# Shaping a nanobody against a Myroides BIG2 domain protein

The target is a BIG2 domain-containing protein from Myroides. The site is a surface of β-strands and adjoining loops, which the nanobody approaches mainly through its CDR2 and CDR3 loops.

Target sequence: MMKKVKVALVCAMVSMGLYSCNSDDNSSSGDGYEIVAKTSDNALINNIVVVEDGATETITELGKKEWSKSFSGKKVVAVSVTGGTVDAADKAGVLTLEVVKDGKVVKTSKADGSILVATISM

Starting nanobody: QVQLVESGGGLVQAGGSLRLSCAASGSISDIFTYGWYRQAPGKQRELVAAIINDLFTIYADSVKGRFTISRGNAKNTVYLQMNSLSVEDTAVYYCAAIRIRDSGTTLDAGGWDYWGQGTQVTVSS

Computed backbone of the complex, before any changes:
């Protein structure tokens, strides 16, 4: 079954101001970066949405504690990640989404609890 | 300002089905997550189902395979289809929503921005 691409995701990300459509997010030489999602040991990543210049890719049922993707820096990017603790009663889960550029973390989005969502954009 | 109004609750026999509706109004263009919670007598509120970015659904283990969360075509309505109901499903059901943020959030009860008044569902044996 084909996954349905949702226009609402792109609009919601733009509305938050996490995703800029103007040239203030200048892409320059050496612009590449990586977006890294990680959970605490008691949690797993479930779903990922990647939006690049309005094109959407989704991953469901990942079931891992980490995920990453490299980006050229030439497109406007937003990533939304969901996760949760393996034990639903455990409220001490952590989900962290980071932008890593030239070996340095330049942006972070973090959630704490049992059912977790983090969004980050470039 | 966002308002959420639930409807469709009532009395139903065990094994039956019921569909709850949640009408959202106000400044809803930046709502990214809708959910259904329930609270049984003497228990804390618990997440039943959520739909995130109109793409991903989450269900409590106790309802998985029996309940379905969905959005209406007009995007101002959220549904909860409840099948194979049992007495353990008796509760007040609440619609809830989260406005999109520039940081992470939790879908635990403390992470929700807006709540409806609730609609009673009673399952008789």

All structures and binding outcomes here come from prediction rather than experiment. Residues are numbered sequentially along each chain, not by an antibody scheme. Each trial makes one change to the working design, the best-ranked nanobody so far, and is compared with it.

## CDR3 and the target's strands

What does Thr105→Tyr, an aromatic ring in place of a small polar side chain, do in CDR3?

Prediction: It ranks better and enters the working design. Both residues form a backbone hydrogen bond with target Val117, but tyrosine also packs against that valine. The pose shifts, and binder Phe32 loses its own contact with Val117. The gain plausibly comes from adding nonpolar contact right beside an existing hydrogen bond.

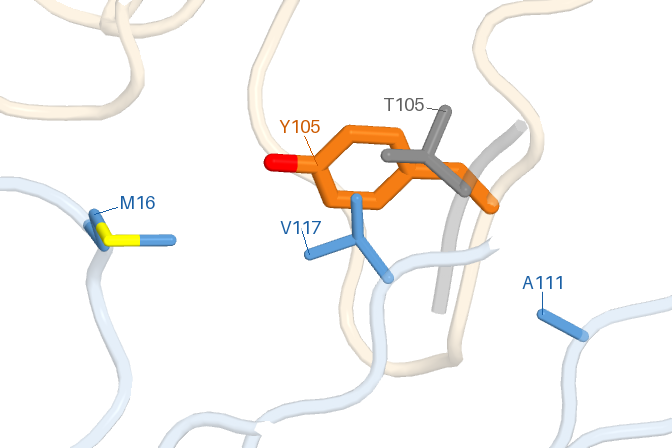
Thr105→Tyr, with the old side chain in gray, the new one in orange, and target Met16, Ala111 and Val117 in blue. The close-ups each come from a single predicted structure, whose polar contacts are dashed; a bond that most other predictions lack is treated as absent in the text.

How does Asp108→Gly, which removes a charged CDR3 side chain, fare?

Prediction: It is expected to hurt greatly. Aspartate forms a salt bridge with target Lys91, rests against Gly113 and Ser114, and hydrogen-bonds to the Ser114 side chain and the backbones of Ser114 and Ile115. Glycine gives all this up and only grazes target Asp112. In the shifted pose, binder Ile100 reaches target Leu9, but binder Gly104 loses its backbone bond to target Lys110.

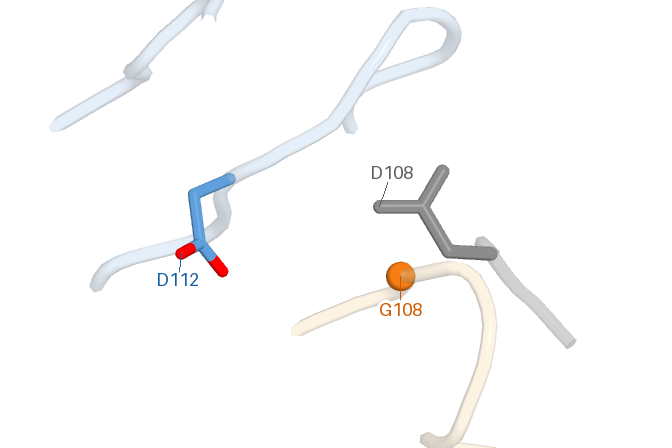
Asp108→Gly near target Asp112, with the old binder overlaid on the new pose.

What if Gly104→Glu adds an acidic side chain to CDR3?

Prediction: It ranks far worse. Glycine uses its backbone to hydrogen-bond with target Ser109 and the backbone of Lys110, an approach that may leave no room for a side chain. The variant cannot be placed reliably on the target, so its contacts are unknown.

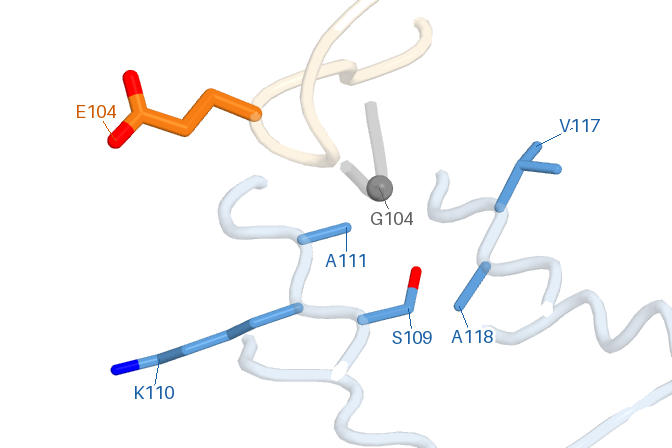
Gly104→Glu overlaid on the earlier design's pose, beside target Ser109, Lys110 and Ala111.

Does Ile100→Met, a more flexible nonpolar residue in CDR3, make a difference?

Prediction: The ranking is about the same, and isoleucine stays. Either side chain lies against target Met16, so one hydrophobic contact seems to replace another. The pose moves and binder Phe32 meets target Ala12, without evident benefit.

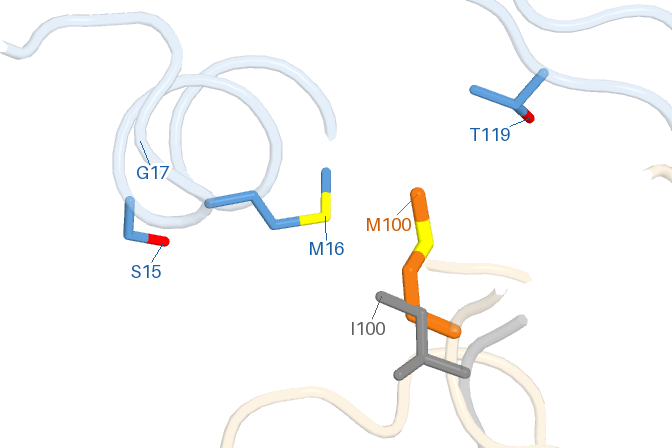
Ile100→Met with target Ser15, Met16, Gly17 and Thr119.

What follows when Ser103→Arg puts a long, positive side chain in CDR3?

Prediction: The change is essentially neutral, and serine is kept. Although the pose shifts, both residues merely brush target Ser109 and Lys110. Arginine apparently finds no partner for its charge.

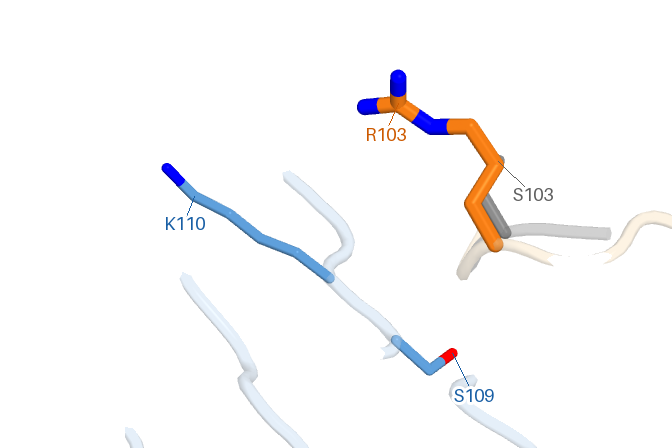
Ser103→Arg beside target Ser109 and Lys110.

How does the uncharged amide of Gly104→Gln compare with glycine?

Prediction: It underperforms badly in silico. No dependable pose emerges to replace the one in which glycine bonds to target Ser109 and Lys110. Because glutamine is neutral, charge alone is unlikely to explain the glutamate result, and bulk is the simpler reading.

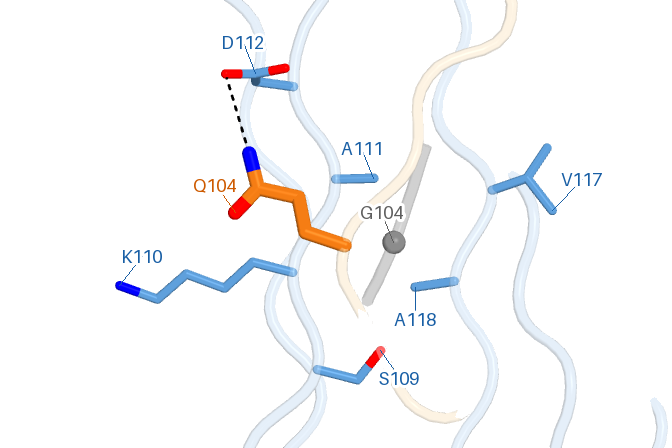
Gly104→Gln among target Ser109, Lys110, Ala111 and Val117.

What happens with Asp108→Leu, which is similar in shape but nonpolar?

Prediction: Binding is predicted to diminish sharply. The nanobody adopts a different pose, where leucine only skims target Asp112 and Gly113. A hydrocarbon side chain cannot reproduce aspartate's salt bridge to target Lys91 or its hydrogen bonds around Ser114, which suggests that filling the space is not enough.

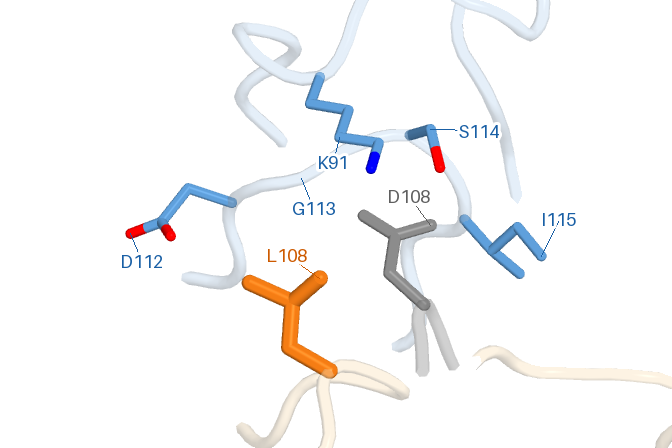
Asp108→Leu with target Lys91, Asp112, Gly113, Ser114 and Ile115.

And Asp108→Phe, which offers a broad aromatic surface?

Prediction: It ranks far worse. Aspartate's polar network gives way to a glancing contact with target Ser114. The shifted pose rearranges CDR2 packing, and binder Gly104 and Leu107 lose their backbone bonds to target Lys110 and Ile115, respectively. Asp108 may therefore help hold the surrounding loop in place, and it stays.

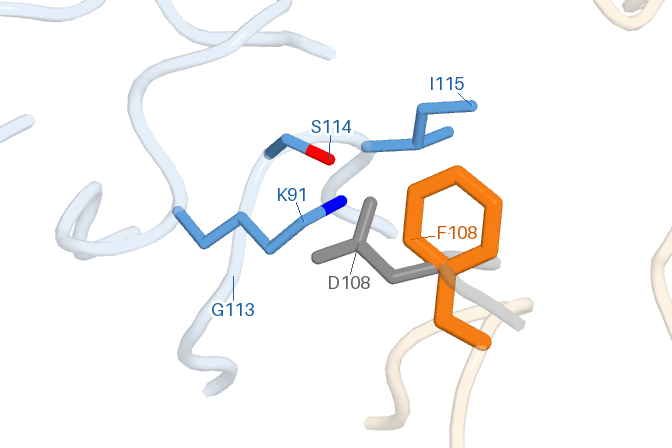
Asp108→Phe with target Lys91, Gly113, Ser114 and Ile115.

What is the effect of Gly104→His, which introduces a polar ring?

Prediction: It is expected to hurt severely. Histidine lies against target Lys110, Ala111 and Asp112 but lacks glycine's hydrogen bonds. As the pose moves, binder Tyr105 gains contact with target Ala118 yet loses its bond to Val117, while binder Thr106 and Leu107 lose theirs to target Ile115. The ring seems to pry CDR3 off its backbone partners.

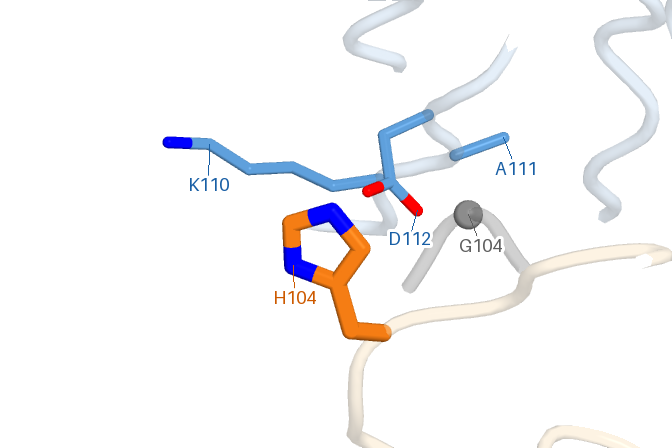
Gly104→His near target Lys110, Ala111 and Asp112, with the old binder overlaid on the new pose.

## CDR2 and CDR3 across the site

In CDR2, how does Phe56→Ile, from a ring to a branched aliphatic side chain, turn out?

Prediction: It outperforms the working design in silico and is carried forward alongside Tyr105. Phenylalanine contacts target Asn47, Ile48, Val49, Ser80 and Thr82, and isoleucine keeps all but Ile48 in a shifted pose. The contacts alone do not explain the gain, though a compact side chain may sit more comfortably on this partly polar surface.

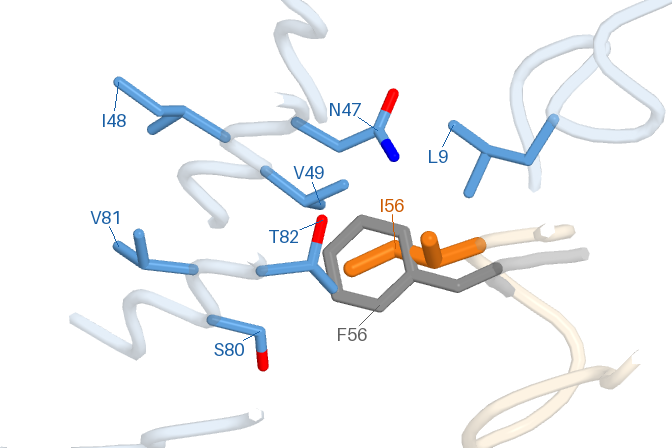
Phe56→Ile with target Asn47, Ile48, Val49, Ser80 and Thr82.

Back in CDR3, what comes of Gly104→Trp, from the smallest residue to the largest?

Prediction: The variant ranks far worse. Tryptophan packs against target Lys110 and Ala111 and makes a hydrogen bond to the Lys110 backbone, but the pose shifts and glycine's bond to Ser109 disappears. The added surface apparently cannot make up for the altered backbone fit.

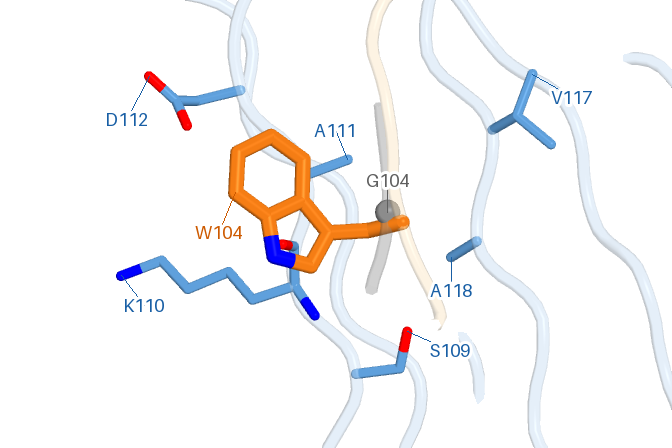
Gly104→Trp near target Ser109, Lys110 and Ala111, with the old binder superimposed on the new pose.

Does Tyr59→Met, which trades a CDR2 ring for a flexible chain, matter?

Prediction: Little changes, and tyrosine remains. Neither residue keeps a consistent contact with the target, so the difference in chemistry probably goes unfelt at the interface.

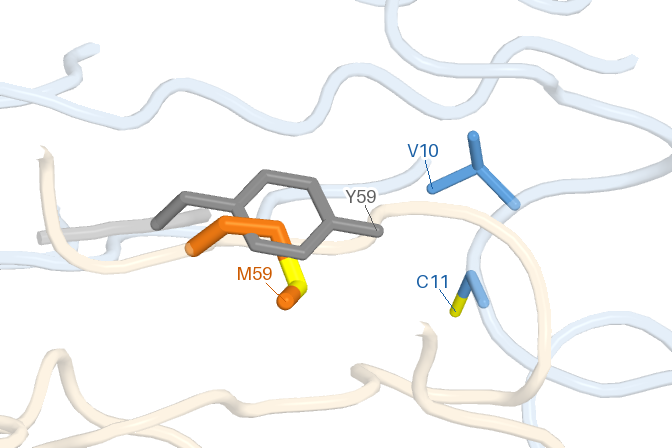
Tyr59→Met with target Val10 and Cys11.

## CDR1

What does trimming a ring to a methyl group with Phe32→Ala do?

Prediction: It is predicted to boost binding, and Ala32 joins Ile56 and Tyr105 in the working design. By this stage Phe32 has no stable contact with the target, and alanine makes none either. The contacts leave this improvement unexplained.

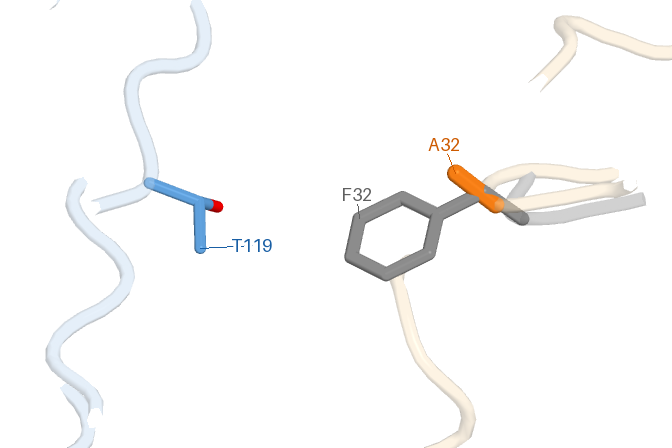
Phe32→Ala with target Thr119.

## The middle of CDR3

How does the design respond to a branched hydrophobic residue, Gly104→Ile?

Prediction: It underperforms by a wide margin in silico. Isoleucine nestles among target Leu95, Thr96, Leu97, Ser109, Ala111 and Ala118. Binder Ser103 even gains a backbone bond with target Thr119, and binder Asp108 adds contacts with target Gly113 and Ser114. Yet glycine's bonds to Ser109 and Lys110 are gone, and they appear to matter more than these additions.

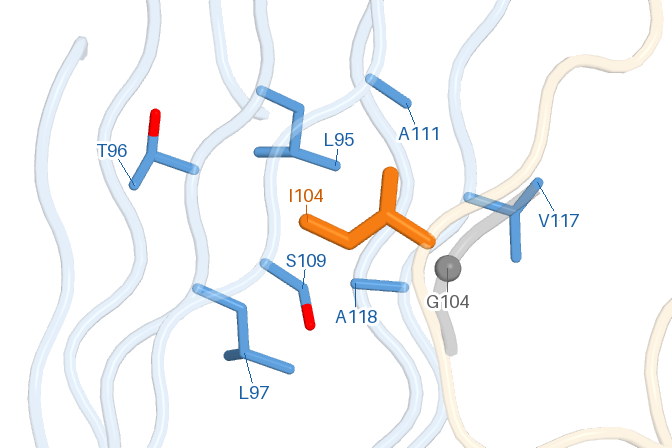
Gly104→Ile among target Leu95, Leu97, Ser109 and Ala118, with the old binder overlaid on the new pose.

What about Tyr105→Val, a smaller and wholly nonpolar side chain?

Prediction: It ranks worse, so tyrosine stays. Valine retains both the backbone bond and the packing with target Val117, and binder Asp108 gains a hydrogen bond to target Ser114, so no lost contact accounts for the drop. Valine is short and β-branched like the original threonine, and tyrosine may simply cover Val117 better than either.

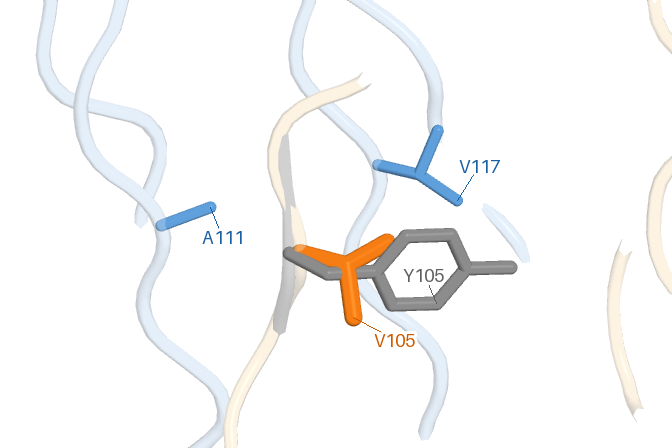
Tyr105→Val beside target Ala111 and Val117.

Where does Gly104→Asp, a shorter acid than glutamate, land?

Prediction: It is expected to hurt greatly. As with glutamate and glutamine, the modelled complex is too uncertain to interpret. Even this shorter side chain may prevent the close backbone approach that glycine makes to target Ser109 and Lys110.

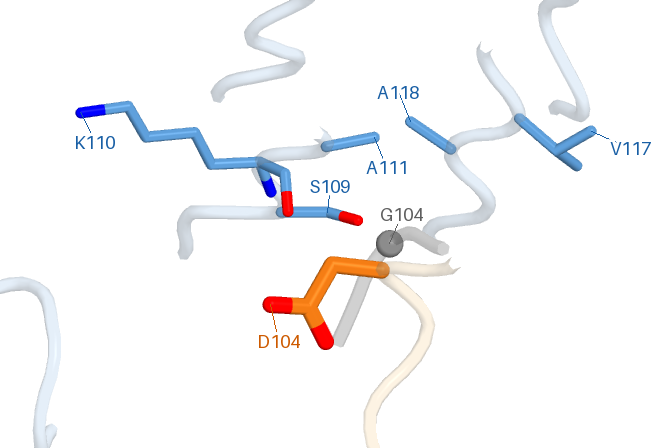
Gly104→Asp with target Ser109, Lys110, Ala111 and Val117.

How does Gly104→Leu, which branches farther from the backbone than isoleucine, perform?

Prediction: It ranks far worse, and glycine is retained. In a shifted pose, leucine touches the same target residues as isoleucine, plus Lys110, and binder Asp108 gains a bond to target Ser114. Glycine's hydrogen bonds are again missing, which suggests that hydrophobic packing is a poor exchange for them.

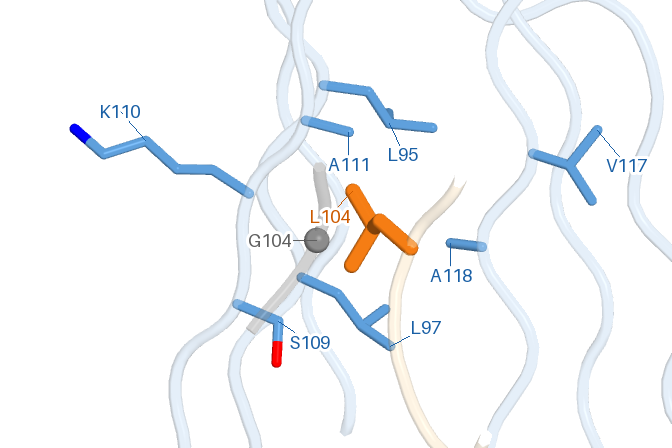
Gly104→Leu among target Leu95, Leu97, Ser109, Lys110 and Ala118.

## The whole interface

The best design overall is Phe32→Ala/Phe56→Ile/Thr105→Tyr. It ranks far better than the start, and its interface is predicted with confidence.

Final nanobody: QVQLVESGGGLVQAGGSLRLSCAASGSISDIATYGWYRQAPGKQRELVAAIINDLITIYADSVKGRFTISRGNAKNTVYLQMNSLSVEDTAVYYCAAIRIRDSGYTLDAGGWDYWGQGTQVTVSS

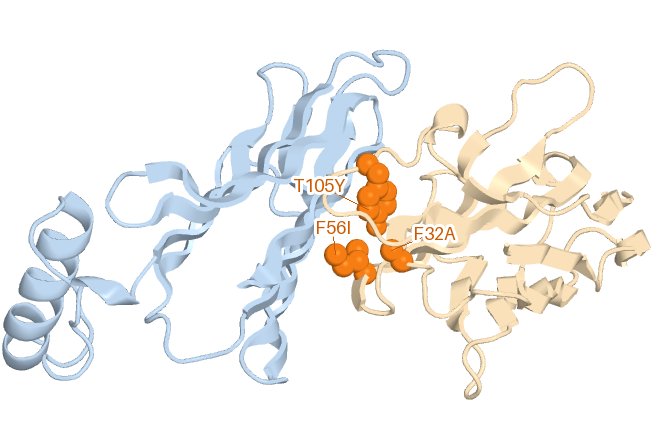
The final complex, with the target in pale blue, the binder in pale orange and the side chains of Phe32→Ala/Phe56→Ile/Thr105→Tyr as orange spheres.

The predictions favor a binder whose CDR3 residues 104 to 108 hydrogen-bond closely to the target's backbone. Position 104 calls for glycine, bonded to target Ser109 and Lys110. At 105, tyrosine against target Val117 is preferred to threonine or valine. Binder Thr106 and Leu107, never varied here, bond to target Ile115. Position 108 favors aspartate, which bonds to the backbones of target Ser114 and Ile115. Its earlier salt bridge to Lys91 is absent from the final model, so those hydrogen bonds may be its more lasting contribution.

Outside CDR3, the predictions prefer isoleucine to phenylalanine at 56, over target Asn47, Val49, Ser80 and Thr82, and alanine to phenylalanine at 32, although it makes no lasting contact. The changes tried at 59, 100 and 103 matter little. What the predictions most discourage is stripping the polar side chain from 108 or adding bulk at 104, even when that bulk brings new packing.